Q: The target is a bacterial four-helix bundle protein: MKDFRDLKVWQKAVEFFETVVLDLEQFPKTEVVRIISGQVLRSASSISANIAEGYGRHKGAEYIHYLHIARGSTNESIDRYEKLKRLGYIDKKTFIDREGSLEEIRAMLTRMINRISE

The starting design is a 64-residue minibinder: MFSRRLSRPARAAVRAYRRYVESGDLGEFMRSMARALESADDDDDFWRTLRLARAFLREIRARR

Predicted structure:
Amino acid sequence: MKDFRDLKVWQKAVEFFETVVLDLEQFPKTEVVRIISGQVLRSASSISANIAEGYGRHKGAEYIHYLHIARGSTNESIDRYEKLKRLGYIDKKTFIDREGSLEEIRAMLTRMINRISE
Amino acid sequence: MFSRRLSRPARAAVRAYRRYVESGDLGEFMRSMARALESADDDDDFWRTLRLARAFLREIRARR
Repeated sequence: MKDFRDLKVWQKAVEFFETVVLDLEQFPKTEVVRIISGQVLRSASSISANIAEGYGRHKGAEYIHYLHIARGSTNESIDRYEKLKRLGYIDKKTFIDREGSLEEIRAMLTRMINRISE
Repeated sequence: MFSRRLSRPARAAVRAYRRYVESGDLGEFMRSMARALESADDDDDFWRTLRLARAFLREIRARR
């Protein structure tokens, strides 16, 4: 069956969520980290969820709407990882890797939105 | 039998996994897990539930 699971952007978003879980396990167990961790898990889960939601409803305008939400959640995830870096919870190399993954997702979402808008 | 001593977020995580086993909906599982973790009131409960989430994600990958 052809469905959202075949979308490369969805697969990458799932992989990113899994990566977030692994990153969070490495952090100090403080209240500040817990709060930020919850926020980044929320935004990370929303990327794949909104891709799937849009795909299942309609391929036109509703699909584009959900892809925009997914792209917004991608930006939120970048913002949260920037804060983790600035607070010293991840090093620059890790941040560049995670930001790169999210930038790839964002580029894919942008291409999809542009293609469907045509 | 699972322990009745599971925290509230851990119980939500278990329920999310059971629903995943029945439905195959990974996106809903991830969304439910994020909600469960975000709702945790206690740091220890949060971190224990996070470890459980990782274990479930590993199980999900093995079943695919």

How does it sit on the target?

A: The prediction finds no reliable placement for it. All structures and binding changes here are computed, not measured. Each round mutates the incumbent, the best binder so far, and is compared with it.

Q: Round 1 makes F46I in the binder's third helix, where the phenylalanine has no assignable contacts. What happens?

A: It is predicted to impair binding. Isoleucine keeps the position hydrophobic while removing the ring, but with neither version placed reliably, contacts cannot explain the result.

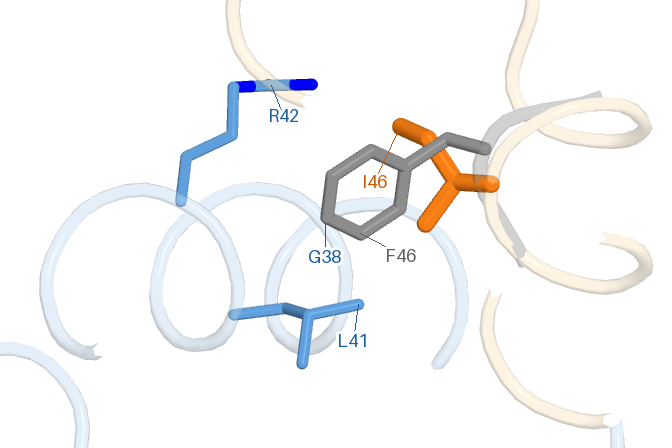
F46I near target G38, L41 and R42, with the old binder laid onto the new pose, the old side chain gray, the new one orange and target residues blue. In every panel, a dashed line is a polar contact in that particular model; a bond that most other predictions lack is treated as absent in the text.

Q: Round 2 combines E38Q in helix 2, D42V in the following loop and W47F in helix 3, all without known partners. How does it fare?

A: The set is predicted to impair binding. It removes two negative charges and shrinks an aromatic ring system, but the pose stays uncertain and no single mutation can be blamed.

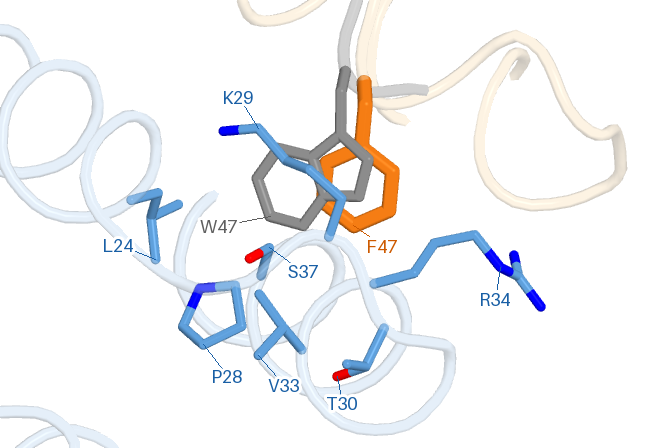
W47F with target residues including K29, V33 and R34.

Q: Round 3 tries M30V in helix 2 with W47S and R54Y in helix 3, again with no established contacts. And the result?

A: Binding is predicted to be impaired. Two large hydrophobic side chains shrink and a positive charge goes, with no dependable interface to show which matters.

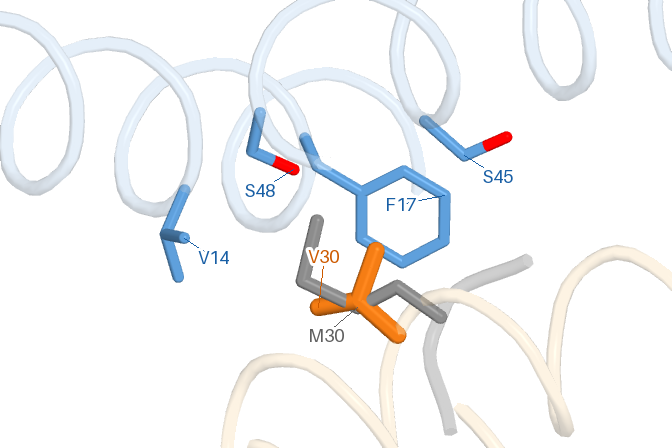
M30V with target V14, F17, S45 and S48.

Q: Round 4 returns to the unplaced F46 with F46S. What does a small polar residue do?

A: Serine is predicted to impair binding, and the pose remains unresolved. Since isoleucine also loses, the ring may be useful here.

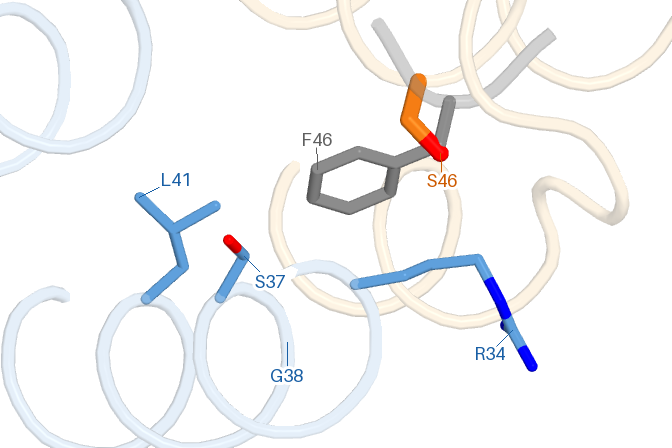
F46S with target R34, S37, G38 and L41.

Q: Round 5 is A34G in helix 2, where alanine has no known partner. What follows?

A: The mutation is predicted to impair binding. There are no trustworthy contacts to consult, though glycine offers less packing surface and tends to loosen helices.

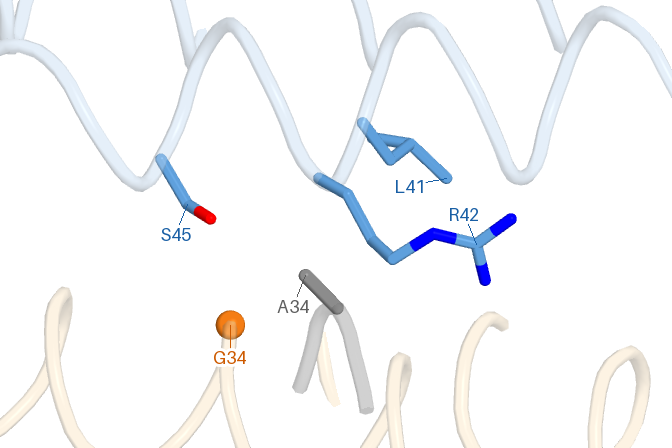
A34G with target L41, R42 and S45.

Q: Round 6 makes L50Y in helix 3, another position without defined contacts. How does tyrosine compare?

A: It is predicted to impair binding. Its bulk or its hydroxyl may suit the position less than leucine, but the placement is too uncertain to tell.

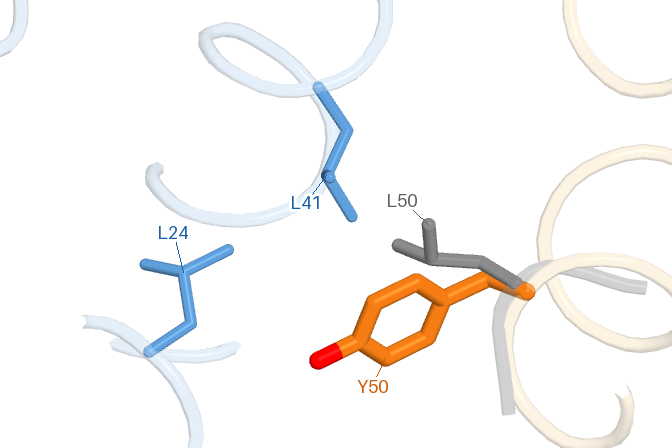
L50Y near target L24 and L41, with the old binder laid onto the new pose.

Q: Round 7 joins A34G and E38A in helix 2 with D42P in the loop, none having an assigned partner. What is the verdict?

A: Together they are predicted to impair binding, and the binder remains unplaced. A34G already loses alone, so this says little about the other two.

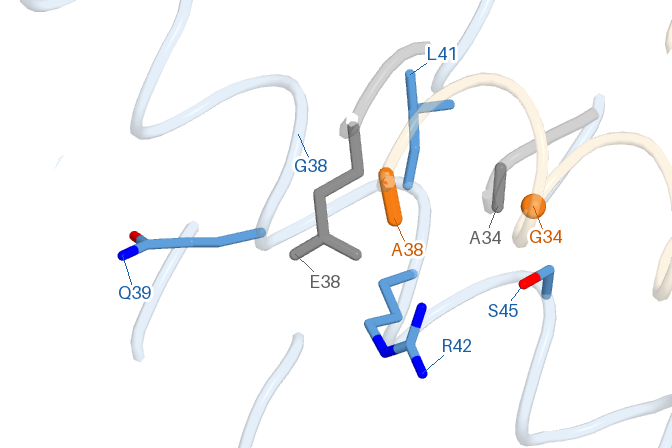
E38A and A34G with target residues including L41, R42 and S45.

Q: Round 8 brings A34N and E38K in helix 2 and R61H in helix 3, likewise without known contacts. How do they do?

A: This combination is predicted to impair binding too. It reverses the charge at binder position 38, but no clear pose emerges to link that to the loss. The starting design is still the incumbent.

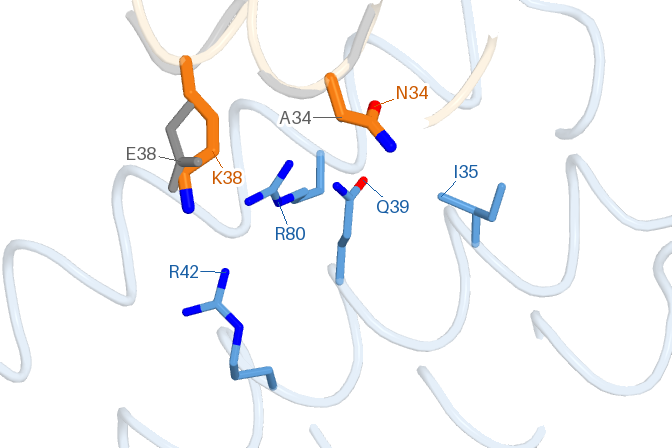
E38K and A34N near target I35, Q39, R42 and R80, with the old binder laid onto the new pose.

Q: Round 9 makes R31Q in helix 2, where arginine has no defined partner. What happens?

A: It is predicted to improve binding and becomes the incumbent. The binder now has a credible pose, with Q31 resting against target S45 and A49. A shorter, neutral side chain plausibly fits these small residues better, and may avoid repulsion from the target's nearby R42.

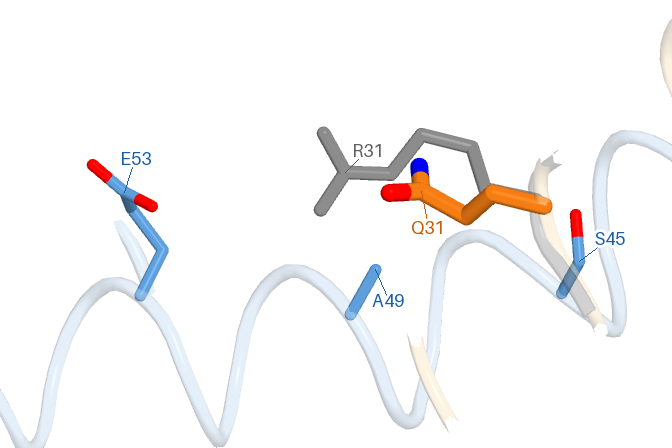
R31Q with target S45, A49 and E53.

Q: Round 10 tries M30Q next door. Methionine lies against target V14 and F17. How does an amide fare there?

A: Binding is predicted to improve, so M30Q is carried forward. Glutamine keeps both contacts and adds a hydrogen bond to the backbone of target V14. It probably has enough length to pack like methionine while its tip anchors the helix.

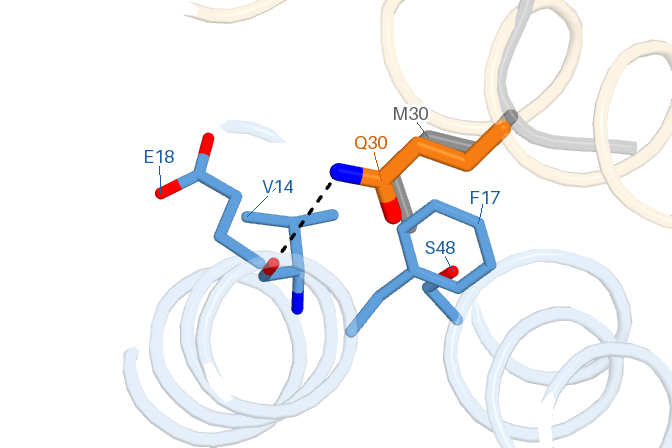
M30Q with target V14, F17, E18 and S48.

Q: Round 11 is W47G. The tryptophan in helix 3 contacts target K29, V33 and R34. What is the effect?

A: It is predicted to impair binding severely, and the defined pose disappears. The broad ring likely anchors the binder against valine and the carbon stems of lysine and arginine. Glycine covers none of that surface and may also weaken the helix.

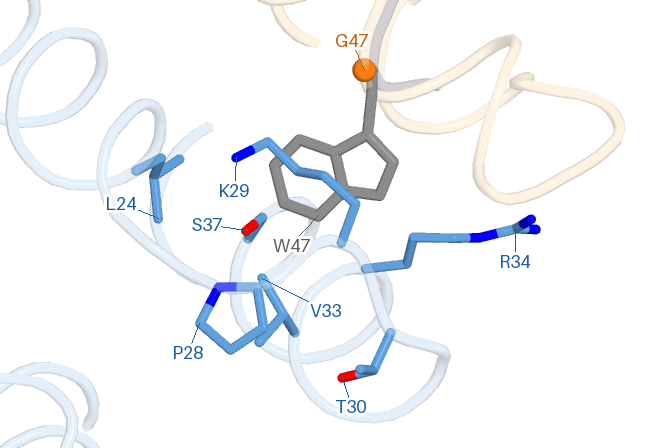
W47G with target residues including K29, V33 and R34.

Q: Round 12 makes D43E, F46H and R54Y in helix 3. D43 forms a salt bridge with target R34, and F46 touches R34 and S37. R54 lies along target V21, L22 and E25, pairing with E25's charge. What comes out?

A: The trio is predicted to impair binding greatly, leaving no reliable pose. Tyrosine cannot make the salt bridge, histidine is more polar than phenylalanine, and glutamate extends the acid's reach. Any of these could contribute.

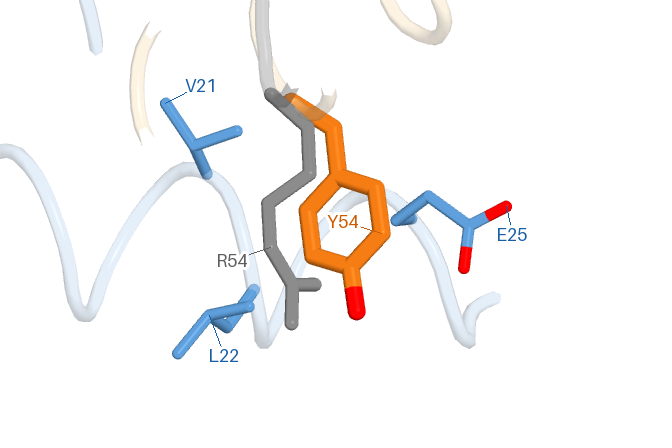
R54Y with target V21, L22 and E25.

Q: Round 13 puts A40P in the loop between helices 2 and 3, where alanine's backbone hydrogen-bonds to target R34. How does proline do?

A: Proline is predicted to impair binding sharply. It only grazes R34, and the hydrogen bond is gone. Binder A34 gains contact with target F17, and F46 with L41, but L26 leaves target V14, Q30 loses its hydrogen bond and its F17 contact, and R51 approaches the like-charged target K29. Such scattered changes suggest that a stiffer loop shifts the whole binder.

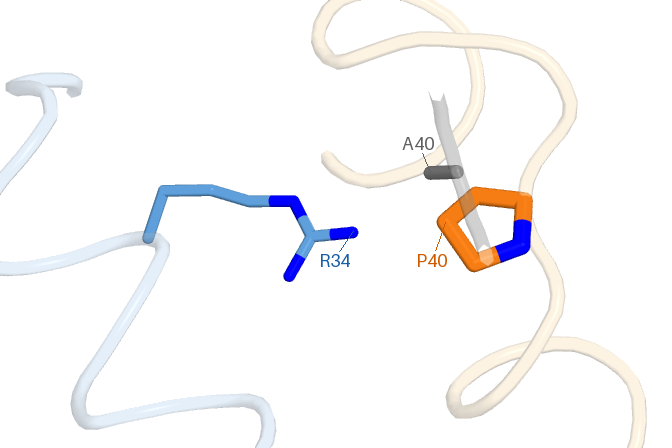
A40P with target R34.

Q: Round 14 pairs M33I in helix 2 with R58E in helix 3. Neither old residue touches the target consistently. What changes?

A: The pair is predicted to improve binding and joins the incumbent. I33 now meets target F17, while E58 has no persistent partner in this prediction. Hydrophobic packing on the ring is a plausible reason, but the charge reversal could also help.

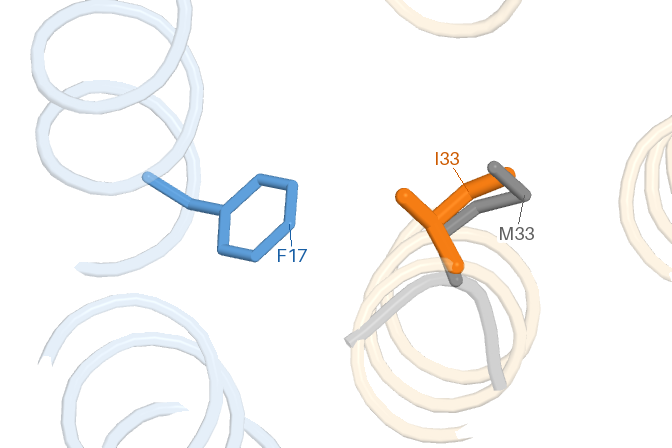
M33I with target F17.

Q: Round 15 makes A13V in helix 1, plus A34M and L37A in helix 2. A13 has no regular target contact, while A34 and L37 both touch target L41. What is the outcome?

A: These are predicted to improve binding, and all three are kept. M34 reaches across target L41, R42 and S45, A37 only brushes L41, and V13 still has no regular contact. Binder D25 gains a salt bridge to target R5, Q31 hydrogen-bonds to S45, and F46 meets L41, while L50 loses touch with E25. Shrinking position 37 may make room for methionine, though the contributions cannot be separated.

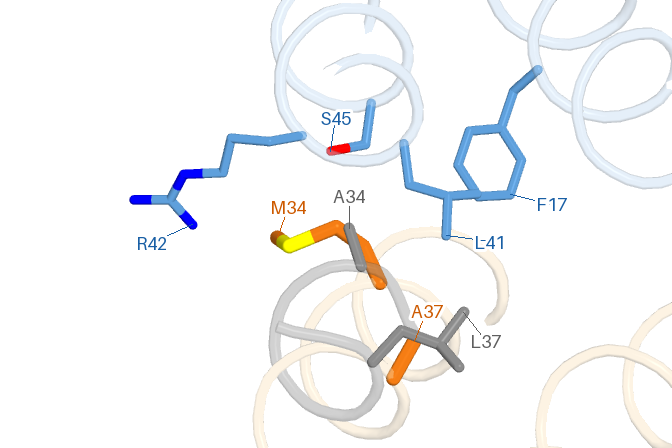
A34M and L37A with target F17, L41, R42 and S45.

Q: Round 16 makes L50Q and R51G in helix 3. L50 nestles against target V21, L24 and L41, and R51 forms a salt bridge with target E25. How does that go?

A: The pair is predicted to impair binding heavily. Both new residues keep only marginal contact with those partners. Binder A40 picks up a backbone hydrogen bond to target R34, but D43 loses packing against R34, L57 against E18, and E58 against L22, a contact it has in the incumbent. Giving up hydrophobic packing and a charge pair together probably loosens this helix's hold.

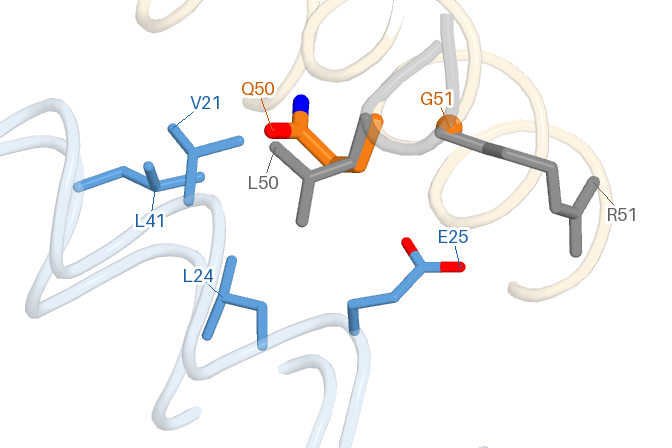
L50Q and R51G with target V21, L24, E25 and L41.

Q: Which design is best overall?

A: The incumbent from round 15, carrying A13V, M30Q, R31Q, M33I, A34M, L37A and R58E. It is predicted to improve binding greatly over the start, with a confidently modelled interface.

Its sequence is: MFSRRLSRPARAVVRAYRRYVESGDLGEFQQSIMRAAESADDDDDFWRTLRLARAFLEEIRARR

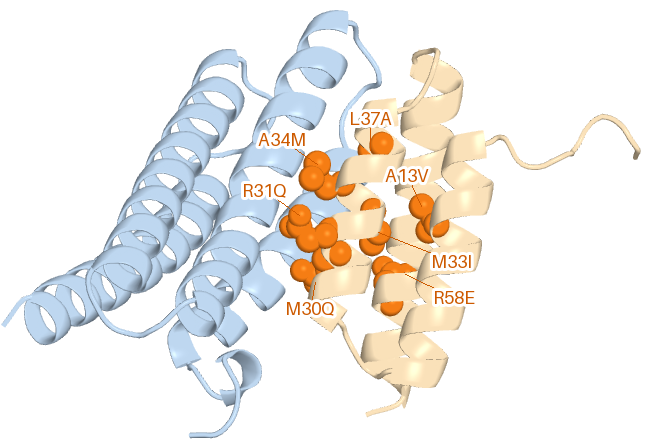
The whole final complex, with the target pale blue, the binder pale orange and side chains that differ from the start as orange spheres.

Q: What does this target want from a binder?

A: The predictions favor two helices with hydrophobic contacts bordered by polar ones. On binder helix 2, glutamines at 30 and 31 hydrogen-bond to the target's V14 backbone and S45, and each is supported by a single mutation. L26 covers target V14, I33 meets F17, and M34 spans L41, R42 and S45 with a small alanine at 37 nearby, though the evidence for 33, 34 and 37 comes from combinations.

On helix 3, they favor large aromatics at 46 and 47 around target R34, and leucine at 50 against target V21, L24 and L41. Binder L57 and E58 extend the contact to target E18, V21 and L22. Charges are complementary: binder D25, E38 and D43 pair with target R5, R42 and R34 respectively, while R51 and R54 share target E25.

The predictions disfavor arginine at binder position 31, glycine at 34 or 47, proline at 40, smaller side chains at 46 and tyrosine at 50. Removing the arginine at 51 or 54 also looks risky, although those losses appear only alongside other mutations.